The target is the flagellar protein FliT from Pseudoalteromonas; the sequence shown may be one domain of it.

Target, FliT: MVDIDGLFVKLDDATKAIEQEEYGKAQEGIVAISELLHAIEQHQWVEHQEKMVRFEQAFRTLLTQVAQAKEQTKDQLGTFRRNTGKLKAYRANL

Starting antibody Fv, VH then VL, the first parent sequence: VH: EVQLVQSGGGLVQPGRSLRLSCTASGFTFKIDYISWVRQAPGKGLEWVGFIFSKRRGGTTEYAASVKGRFTISRDDSKSIAYLQMNSLKTEDTAVYYCTRTDLVIAYWGQGTLVTVSS VL: DVVMTQSPLSLPVTPGEPASISCRSSQSLLKSDDVPSVDWYLQKPGQSPQLLIYLTVARFSGVPDRFSGSGSGTDFTLKISRVEAEDVGVYYCMQLIELPRLTFGPGTKVDIK

Predicted starting complex, target first:
Amino acid sequence: MVDIDGLFVKLDDATKAIEQEEYGKAQEGIVAISELLHAIEQHQWVEHQEKMVRFEQAFRTLLTQVAQAKEQTKDQLGTFRRNTGKLKAYRANL
Amino acid sequence: EVQLVQSGGGLVQPGRSLRLSCTASGFTFKIDYISWVRQAPGKGLEWVGFIFSKRRGGTTEYAASVKGRFTISRDDSKSIAYLQMNSLKTEDTAVYYCTRTDLVIAYWGQGTLVTVSS
Amino acid sequence: DVVMTQSPLSLPVTPGEPASISCRSSQSLLKSDDVPSVDWYLQKPGQSPQLLIYLTVARFSGVPDRFSGSGSGTDFTLKISRVEAEDVGVYYCMQLIELPRLTFGPGTKVDIK
């Protein structure tokens, strides 16, 4: 039986990981949350329906933040590769 | 592969009823929930309603424009969702789509035309 | 009730040039600590809507790099860096205001000049 309040704790932990730029931890948290959601039993869904709808809204917020961070990381990585190429050319001239 | 195949529809007179079907394959129907979206000729997309999986209590919700006239149901053994449309009005004329509603809403049925005309 | 608006409603384009479509939510029914997001769809003539962008910024599988999404709060943008002839159709933004309710913008019709 899945701990419904524990889902919210995991969501908070993943959100904090995003804020601390620990994106690997956030991704691991998302996978764990996904697995727990699939493990929730029918009677738990029925008993906690309103709470679970609110959880899913908050989970979508987390996924949005991860997607935005992932796009920012891709931009930073592209900038890094360009700058690394310029550094190599500069050193070769020394 | 995820597929949603629709059937039903056609031309009906105002006040009559129609039932649309949406058959799912390629995913576990018992977990996912289904939304219905319609598009009047030359108009935009309008949400009609949804149904949770039976695992989630089978709860439905409807847009105000159809509440009390339309009923969404599902048969998980057949992987089919239904839209029962009663007391049809001319303003219900539209192409009706079903879509799998999860965190990535990417899979839509092919659309079913319903024409309500005298 | 939340109203989604789009600007422009009609967008004539020349192939090879950039295009930009704006989407605005009139208000958020989400709690204050939620981060609103939008999904973008293209509906080509005679077809079902196809997903382009979800969660404001994420390209769906098979969507070309020329499509990008951005925005936050109530204001969102879809950009096409170089419009191609196959990009004609109607573009819709959509928001999941109260899961699983779907709220669509009025659409932006993109045509070749």

All structures and binding outcomes described here are computed by a structure prediction model, and none has been measured. Binder residues carry the prefix H: or L: for their chain, residues without a prefix belong to FliT, and numbering runs sequentially along each chain.

Flag on L:V35K in design 1: possible affinity gain, plain in size by prediction. The substitution becomes part of the parent sequence. Position 35 lies in CDR-L1, where the backbone of L:V35 hydrogen-bonds to T61 and its side chain packs against T61 and Q65. In the new model, L:K35 makes only slight contact with T61. Elsewhere, the backbone of L:G71 gains a hydrogen bond to Q68, while H:L103 loses its packing on F59. Lysine is longer than valine and charged, but the listed contacts do not show why it should be preferred here.

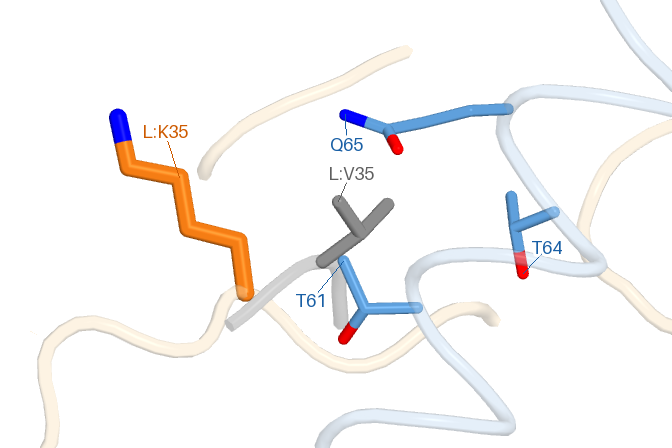
Close-up of L:V35K, with the old side chain in gray, the new one in orange and target residues T61, T64 and Q65 in blue. Throughout, dashed lines are the polar contacts of just the one model drawn; the text follows the consensus of the predictions, so the two can differ.

In design 2, H:S53R together with H:R56W appears to impair binding to the target, by a large predicted margin, and the parent sequence is unchanged. Both positions are in CDR-H2. H:S53 has no lasting contact with FliT, whereas H:R56 packs on W45 and forms a salt bridge with E56. Neither replacement side chain is placed reliably enough to read its contacts. A likely factor is that tryptophan, being uncharged, cannot replace the salt bridge to E56, although the share owed to H:S53R remains unknown.

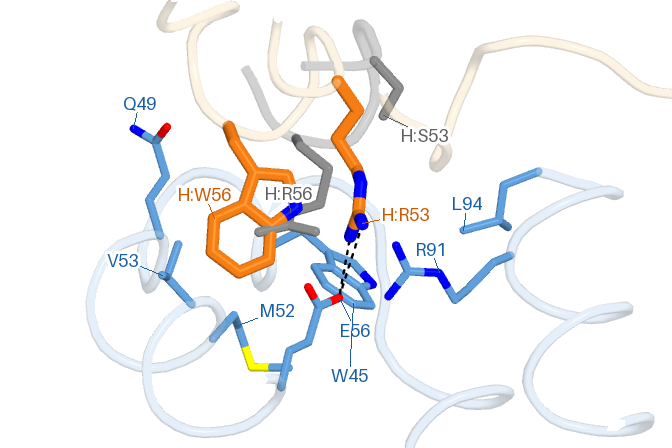
Close-up of H:R56W and H:S53R with target residues including W45, Q49, V53 and E56.

Affinity annotation for design 3 (L:L55I): a large predicted decline from the parent sequence, which is therefore retained. L:L55 sits in CDR-L2 and packs against R60, L63 and T64. The position of L:I55 is too uncertain in the model to say what it touches. Isoleucine is as oily as leucine and similar in size, so the result suggests that side-chain shape matters here as well as hydrophobicity.

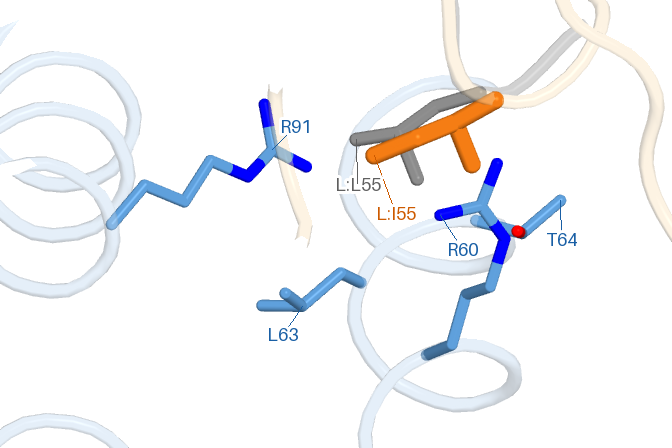
Close-up of L:L55I with target residues R60, L63, T64 and R91.

Flag on L:D34I with L:L99Y in design 4: possible affinity gain, again plain in the prediction, and both substitutions are carried forward. In CDR-L1, L:D34 packs on Q57, and L:I34 does the same without the negative charge. In CDR-L3, L:L99 packs on V53 and Q57; L:Y99 keeps both contacts and adds packing and a hydrogen bond to E56. Tyrosine combines an aromatic ring with a polar hydroxyl, which plausibly suits this mixed surface. The two substitutions are not separated, so neither can be credited alone. The model also brings L:R59 close to K74, a pairing of like charges.

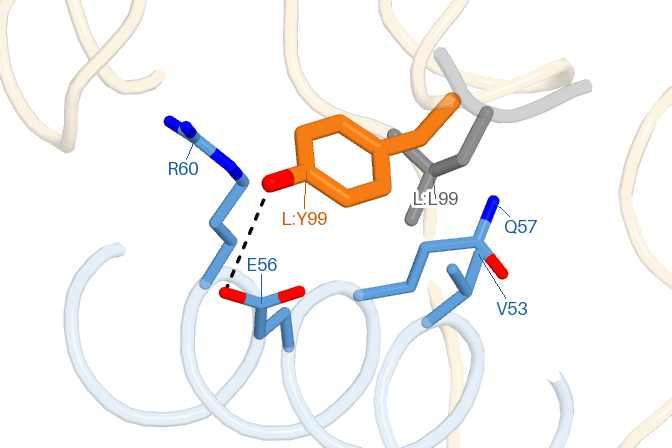
Close-up of L:L99Y with target residues V53, E56, Q57 and R60.

In design 5, L:D33N combined with L:I34G appears to impair binding to the target, with a large predicted loss, so the parent sequence stands. Both residues are in CDR-L1. L:D33 makes only light contact with A58 and T61, and L:N33 forms a hydrogen bond to Q57. L:I34, however, gives up its packing on Q57, and L:G34 has only a slight contact with T61. Packing by L:K35 on T61 and by L:L55 on T64 also disappears. Glycine has no side chain with which to replace the isoleucine packing, a probable contributor, though the pair was tested only together.

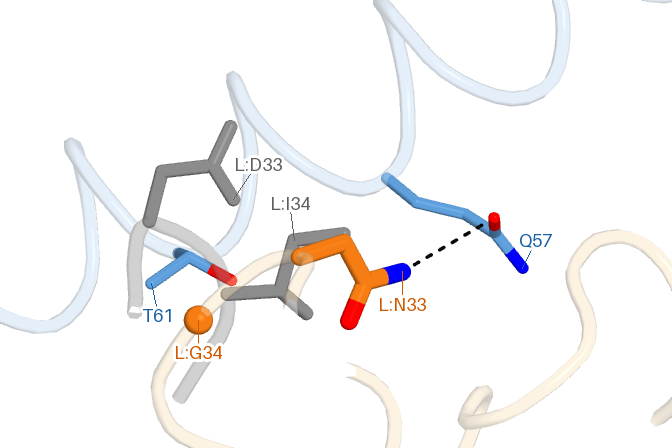
Close-up of L:D33N and L:I34G, with the old binder laid onto the new pose and target residues Q57 and T61 drawn.

Affinity annotation for design 6 (H:G57V, H:L103I and L:S37G): a large predicted decline from the parent sequence, which is kept. In CDR-H2, H:G57 lightly touches Q42 and V46, while H:V57 packs on V46. In CDR-H3, H:I103 preserves what H:L103 does, with a backbone hydrogen bond to R60 and packing on L63. In CDR-L1, L:S37 packs on T64, but L:G37 scarcely reaches it. The missing serine side chain may contribute, yet these modest contact changes do not account for so large a drop, and the three effects cannot be divided.

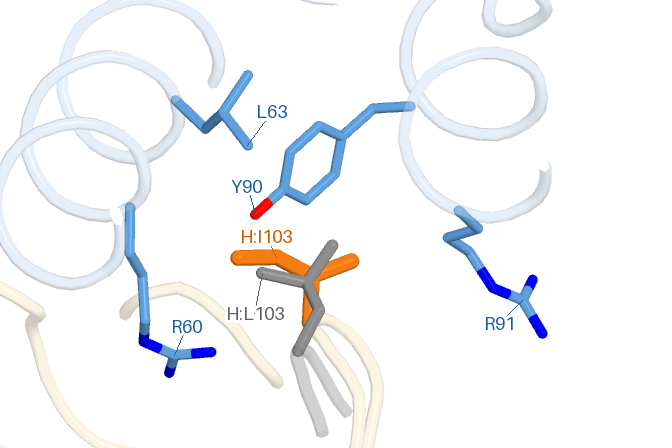
Close-up of H:L103I with target residues R60, L63, Y90 and R91.

Flag on H:I31N in design 7: possible affinity loss, plain by prediction, and the parent sequence remains in place. This CDR-H1 position has no stable contact with FliT either as isoleucine or as asparagine. The substitution exchanges an oily side chain for a polar one, but the contacts offer no explanation for the decline.

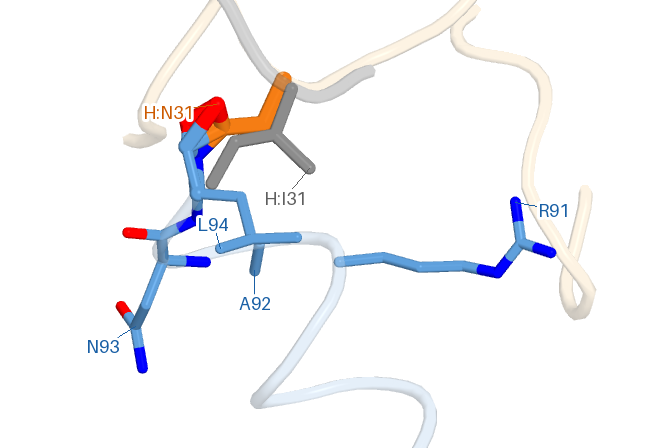
Close-up of H:I31N, with the old binder laid onto the new pose and target residues R91, A92, N93 and L94 drawn.

In design 8, H:R55V with L:D33Y appears to impair binding to the target, and the predicted loss is large; the parent sequence does not change. The side chain of H:R55, in CDR-H2, hydrogen-bonds to the backbone of L37 and H38 and packs on H38 and W45. L:D33, in CDR-L1, only grazes A58 and T61. Neither new side chain has a dependable position in the model. Valine cannot form the hydrogen bonds made by the arginine side chain, which probably matters, but L:D33Y may also contribute.

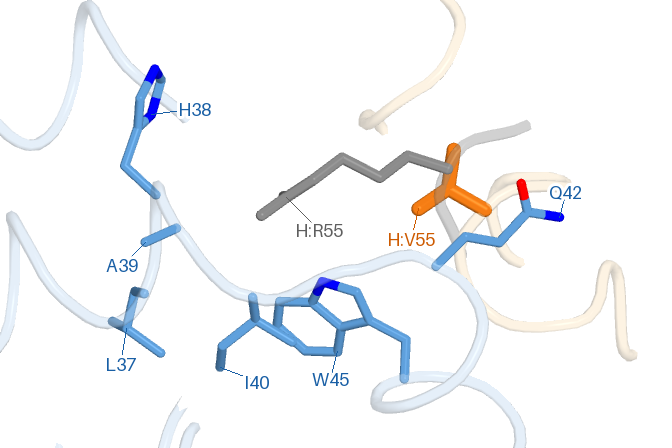
Close-up of H:R55V with target residues including L37, H38, I40 and W45.

Affinity annotation for design 9 (L:D33S and L:L55R): a large predicted decline from the parent sequence, which is again retained. L:D33 has light contact with A58 and T61, while L:L55 packs on L63 and T64. The modelled positions of L:S33 and L:R55 are both too doubtful to interpret. Putting a charged arginine where leucine packs against L63 is a plausible source of the loss, with the contribution of L:D33S unresolved.

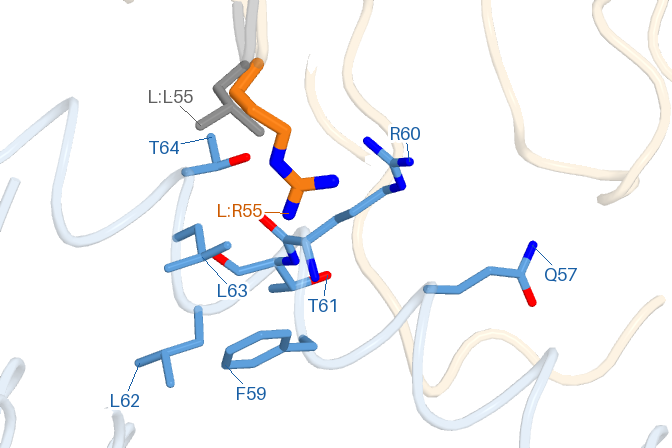
Close-up of L:L55R, with the variant laid onto the earlier design's pose and target residues including R60, T61, L63 and T64 drawn.

Flag on H:F52L with H:G57R in design 10: possible affinity loss, large in the prediction, leaving the parent sequence as it was. In CDR-H2, H:F52 packs on Q49 and H:G57 lightly touches Q42 and V46. The model does not settle on a trustworthy placement for either replacement. Leucine lacks the aromatic ring of phenylalanine, which may weaken this patch, but the much larger, charged arginine arrives at the same time and could be equally responsible.

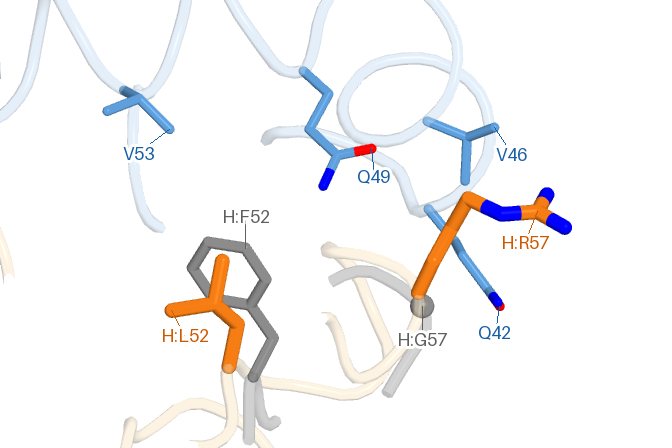
Close-up of H:G57R and H:F52L with target residues Q42, V46, Q49 and V53.

In design 11, H:I31N together with L:F60A appears to improve binding to the target, a plain predicted gain, and both substitutions enter the parent sequence. H:N31 now makes slight contact with H38. L:F60, in CDR-L2, has no stable target contact, and neither does L:A60. Elsewhere, H:L103 gains packing on E56 and L:D33 gains a salt bridge with R54. Since H:I31N alone is predicted to be worse in the same parent sequence, the benefit seems to depend on L:F60A, either by itself or in combination. Any such influence must be indirect, because position 60 does not touch FliT.

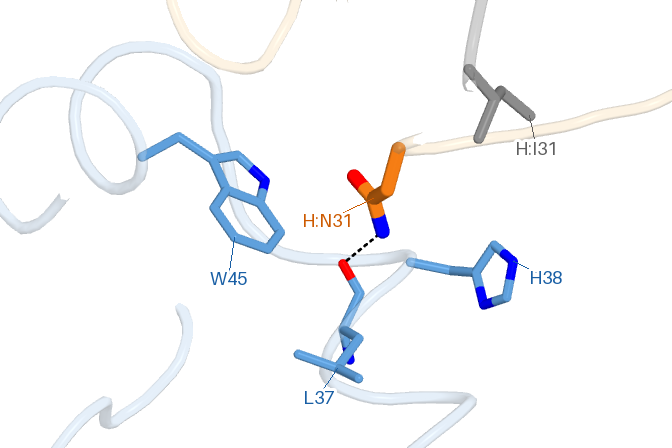
Close-up of H:I31N with target residues L37, H38 and W45.

Affinity annotation for design 12 (L:K31D and L:D33N): no predicted departure from the parent sequence, which is kept. Both positions are in CDR-L1. L:K31 has no lasting target contact, while L:D31 lightly touches R54. L:D33 loses its salt bridge with R54, and L:N33 has only slight contact with A58 and T61. H:F52 gains packing on Q49. One acid near R54 is removed as another is introduced, which may help the two substitutions balance.

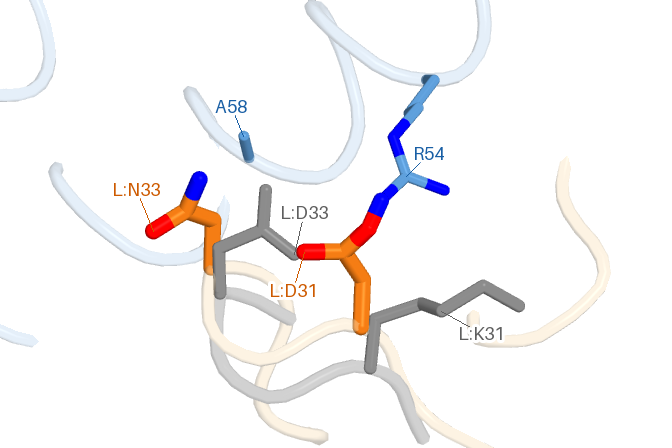
Close-up of L:D33N and L:K31D with target residues R54 and A58.

Flag on H:F52V with L:D33E in design 13: possible affinity loss, large by prediction, and the parent sequence persists. H:F52 lightly touches V53, but H:V52 has no stable target contact. L:E33 retains the negative charge yet loses the salt bridge with R54, touching T61 only slightly. H:D102 gains packing on R91. Against that, H:L103 no longer packs on E56, L:S37 loses its hydrogen bond to T64, and L:L55 loses packing on T64. Valine is smaller than phenylalanine and may leave this surface poorly covered, although the effect of L:D33E is not isolated.

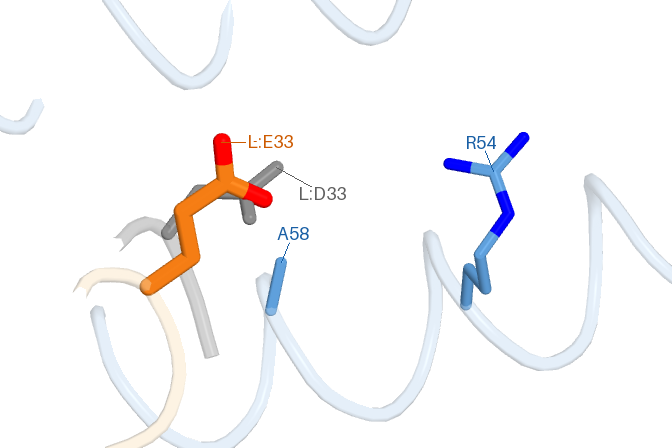
Close-up of L:D33E with target residues R54 and A58.

In design 14, H:I34T, H:K54E and L:D33N together appear to improve binding to the target, with a plain predicted gain, and all three join the parent sequence. In CDR-H1, position 34 has no stable target contact before or after substitution. In CDR-H2, H:E54 touches Q42 as lightly as H:K54 does. L:N33 gives up the salt bridge with R54 for slight contact with A58 and T61. H:F52 gains packing on V53 and H:D102 on L94, while H:L103 loses packing on F59. The contacts do not identify which substitution helps, but the salt bridge to R54 is evidently not essential in this prediction.

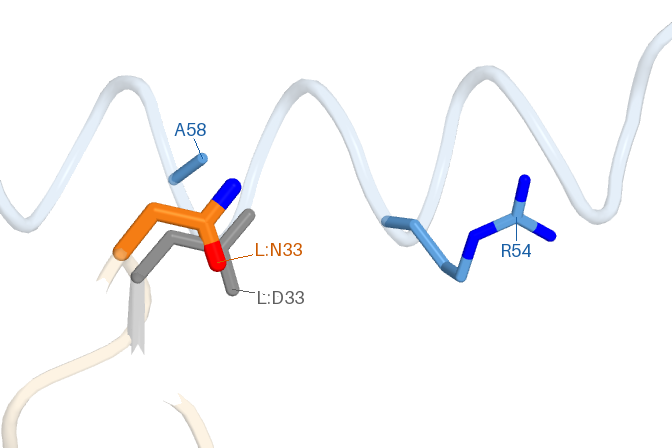
Close-up of L:D33N with target residues R54 and A58.

Affinity annotation for design 15 (H:L103E and L:L55Q): a large predicted decline from the parent sequence, which stays unchanged. H:L103 packs on E56 and R60, with a backbone hydrogen bond to R60. H:E103 keeps that hydrogen bond but packs on Y90 and R91 instead, forming a salt bridge with R91. L:Q55 still packs on R60 and T64 but loses L63. The whole pose shifts: H:F52 and H:T59 gain packing on Q49, and the backbone of L:L96 gains a hydrogen bond to Q57. Meanwhile, H:N31 loses packing on W45, H:D102 on L94, and L:S37 its hydrogen bond to R60. Replacing two oily side chains with polar ones probably weakens the packing, and the new salt bridge does not compensate.

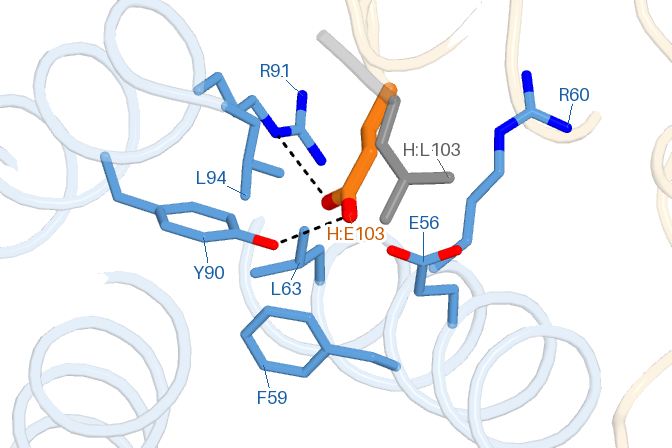
Close-up of H:L103E with target residues including E56, R60, L63, Y90 and R91.

The overall best is the parent sequence established by design 14. It combines H:I31N, H:I34T, H:K54E, L:D33N, L:D34I, L:V35K, L:F60A and L:L99Y, and is predicted to bind far better than the starting antibody.

Best design, VH then VL: VH: EVQLVQSGGGLVQPGRSLRLSCTASGFTFKNDYTSWVRQAPGKGLEWVGFIFSERRGGTTEYAASVKGRFTISRDDSKSIAYLQMNSLKTEDTAVYYCTRTDLVIAYWGQGTLVTVSS VL: DVVMTQSPLSLPVTPGEPASISCRSSQSLLKSNIKPSVDWYLQKPGQSPQLLIYLTVARASGVPDRFSGSGSGTDFTLKISRVEAEDVGVYYCMQLIEYPRLTFGPGTKVDIK

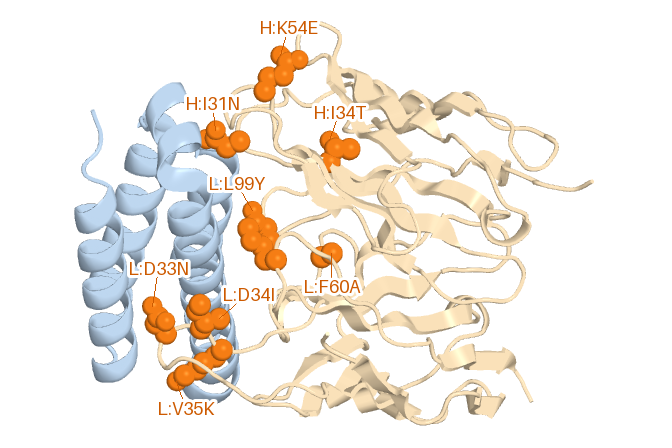
The whole predicted complex, with the target in pale blue, the binder in pale orange and the side chains that differ from the start shown as orange spheres.

For this face of FliT, the predictions favor a binder that pairs oily packing with well-placed polar groups. The clearest single-position lesson is L:55: leucine is preferred beside R60, L63 and T64. Isoleucine alone is predicted to be far worse, and arginine and glutamine also fail, though each with a companion substitution. At H:103, leucine is the safer choice near E56 and R60, since isoleucine and glutamate both appear only in losing combinations. H:F52 likewise looks worth keeping as an aromatic residue near Q49 and V53, with the same reservation about leucine and valine.

Arginine suits H:55, where its side chain hydrogen-bonds to the backbone of H38 and I40, and H:56, where it packs on W45 and pairs with E56. The evidence for both comes from paired substitutions. In the light chain, tyrosine at L:99 offers packing and a hydrogen bond to E56, and isoleucine at L:34 packs on Q57 and A58. L:D39 forms a salt bridge with R60 and L:S37 hydrogen-bonds to R60 and T64; the first is untested by substitution, the second only within a group.

Position L:33 tolerates asparagine in some combinations, so an acid facing R54 is optional. Glycine at H:57 is best left alone, because valine and arginine both accompany large losses. Residues without direct contact still deserve attention: H:I31N is unfavorable alone but is accepted alongside L:F60A. The predictions advise against trading core packing for a new charge, or judging a substitution by its contact list alone.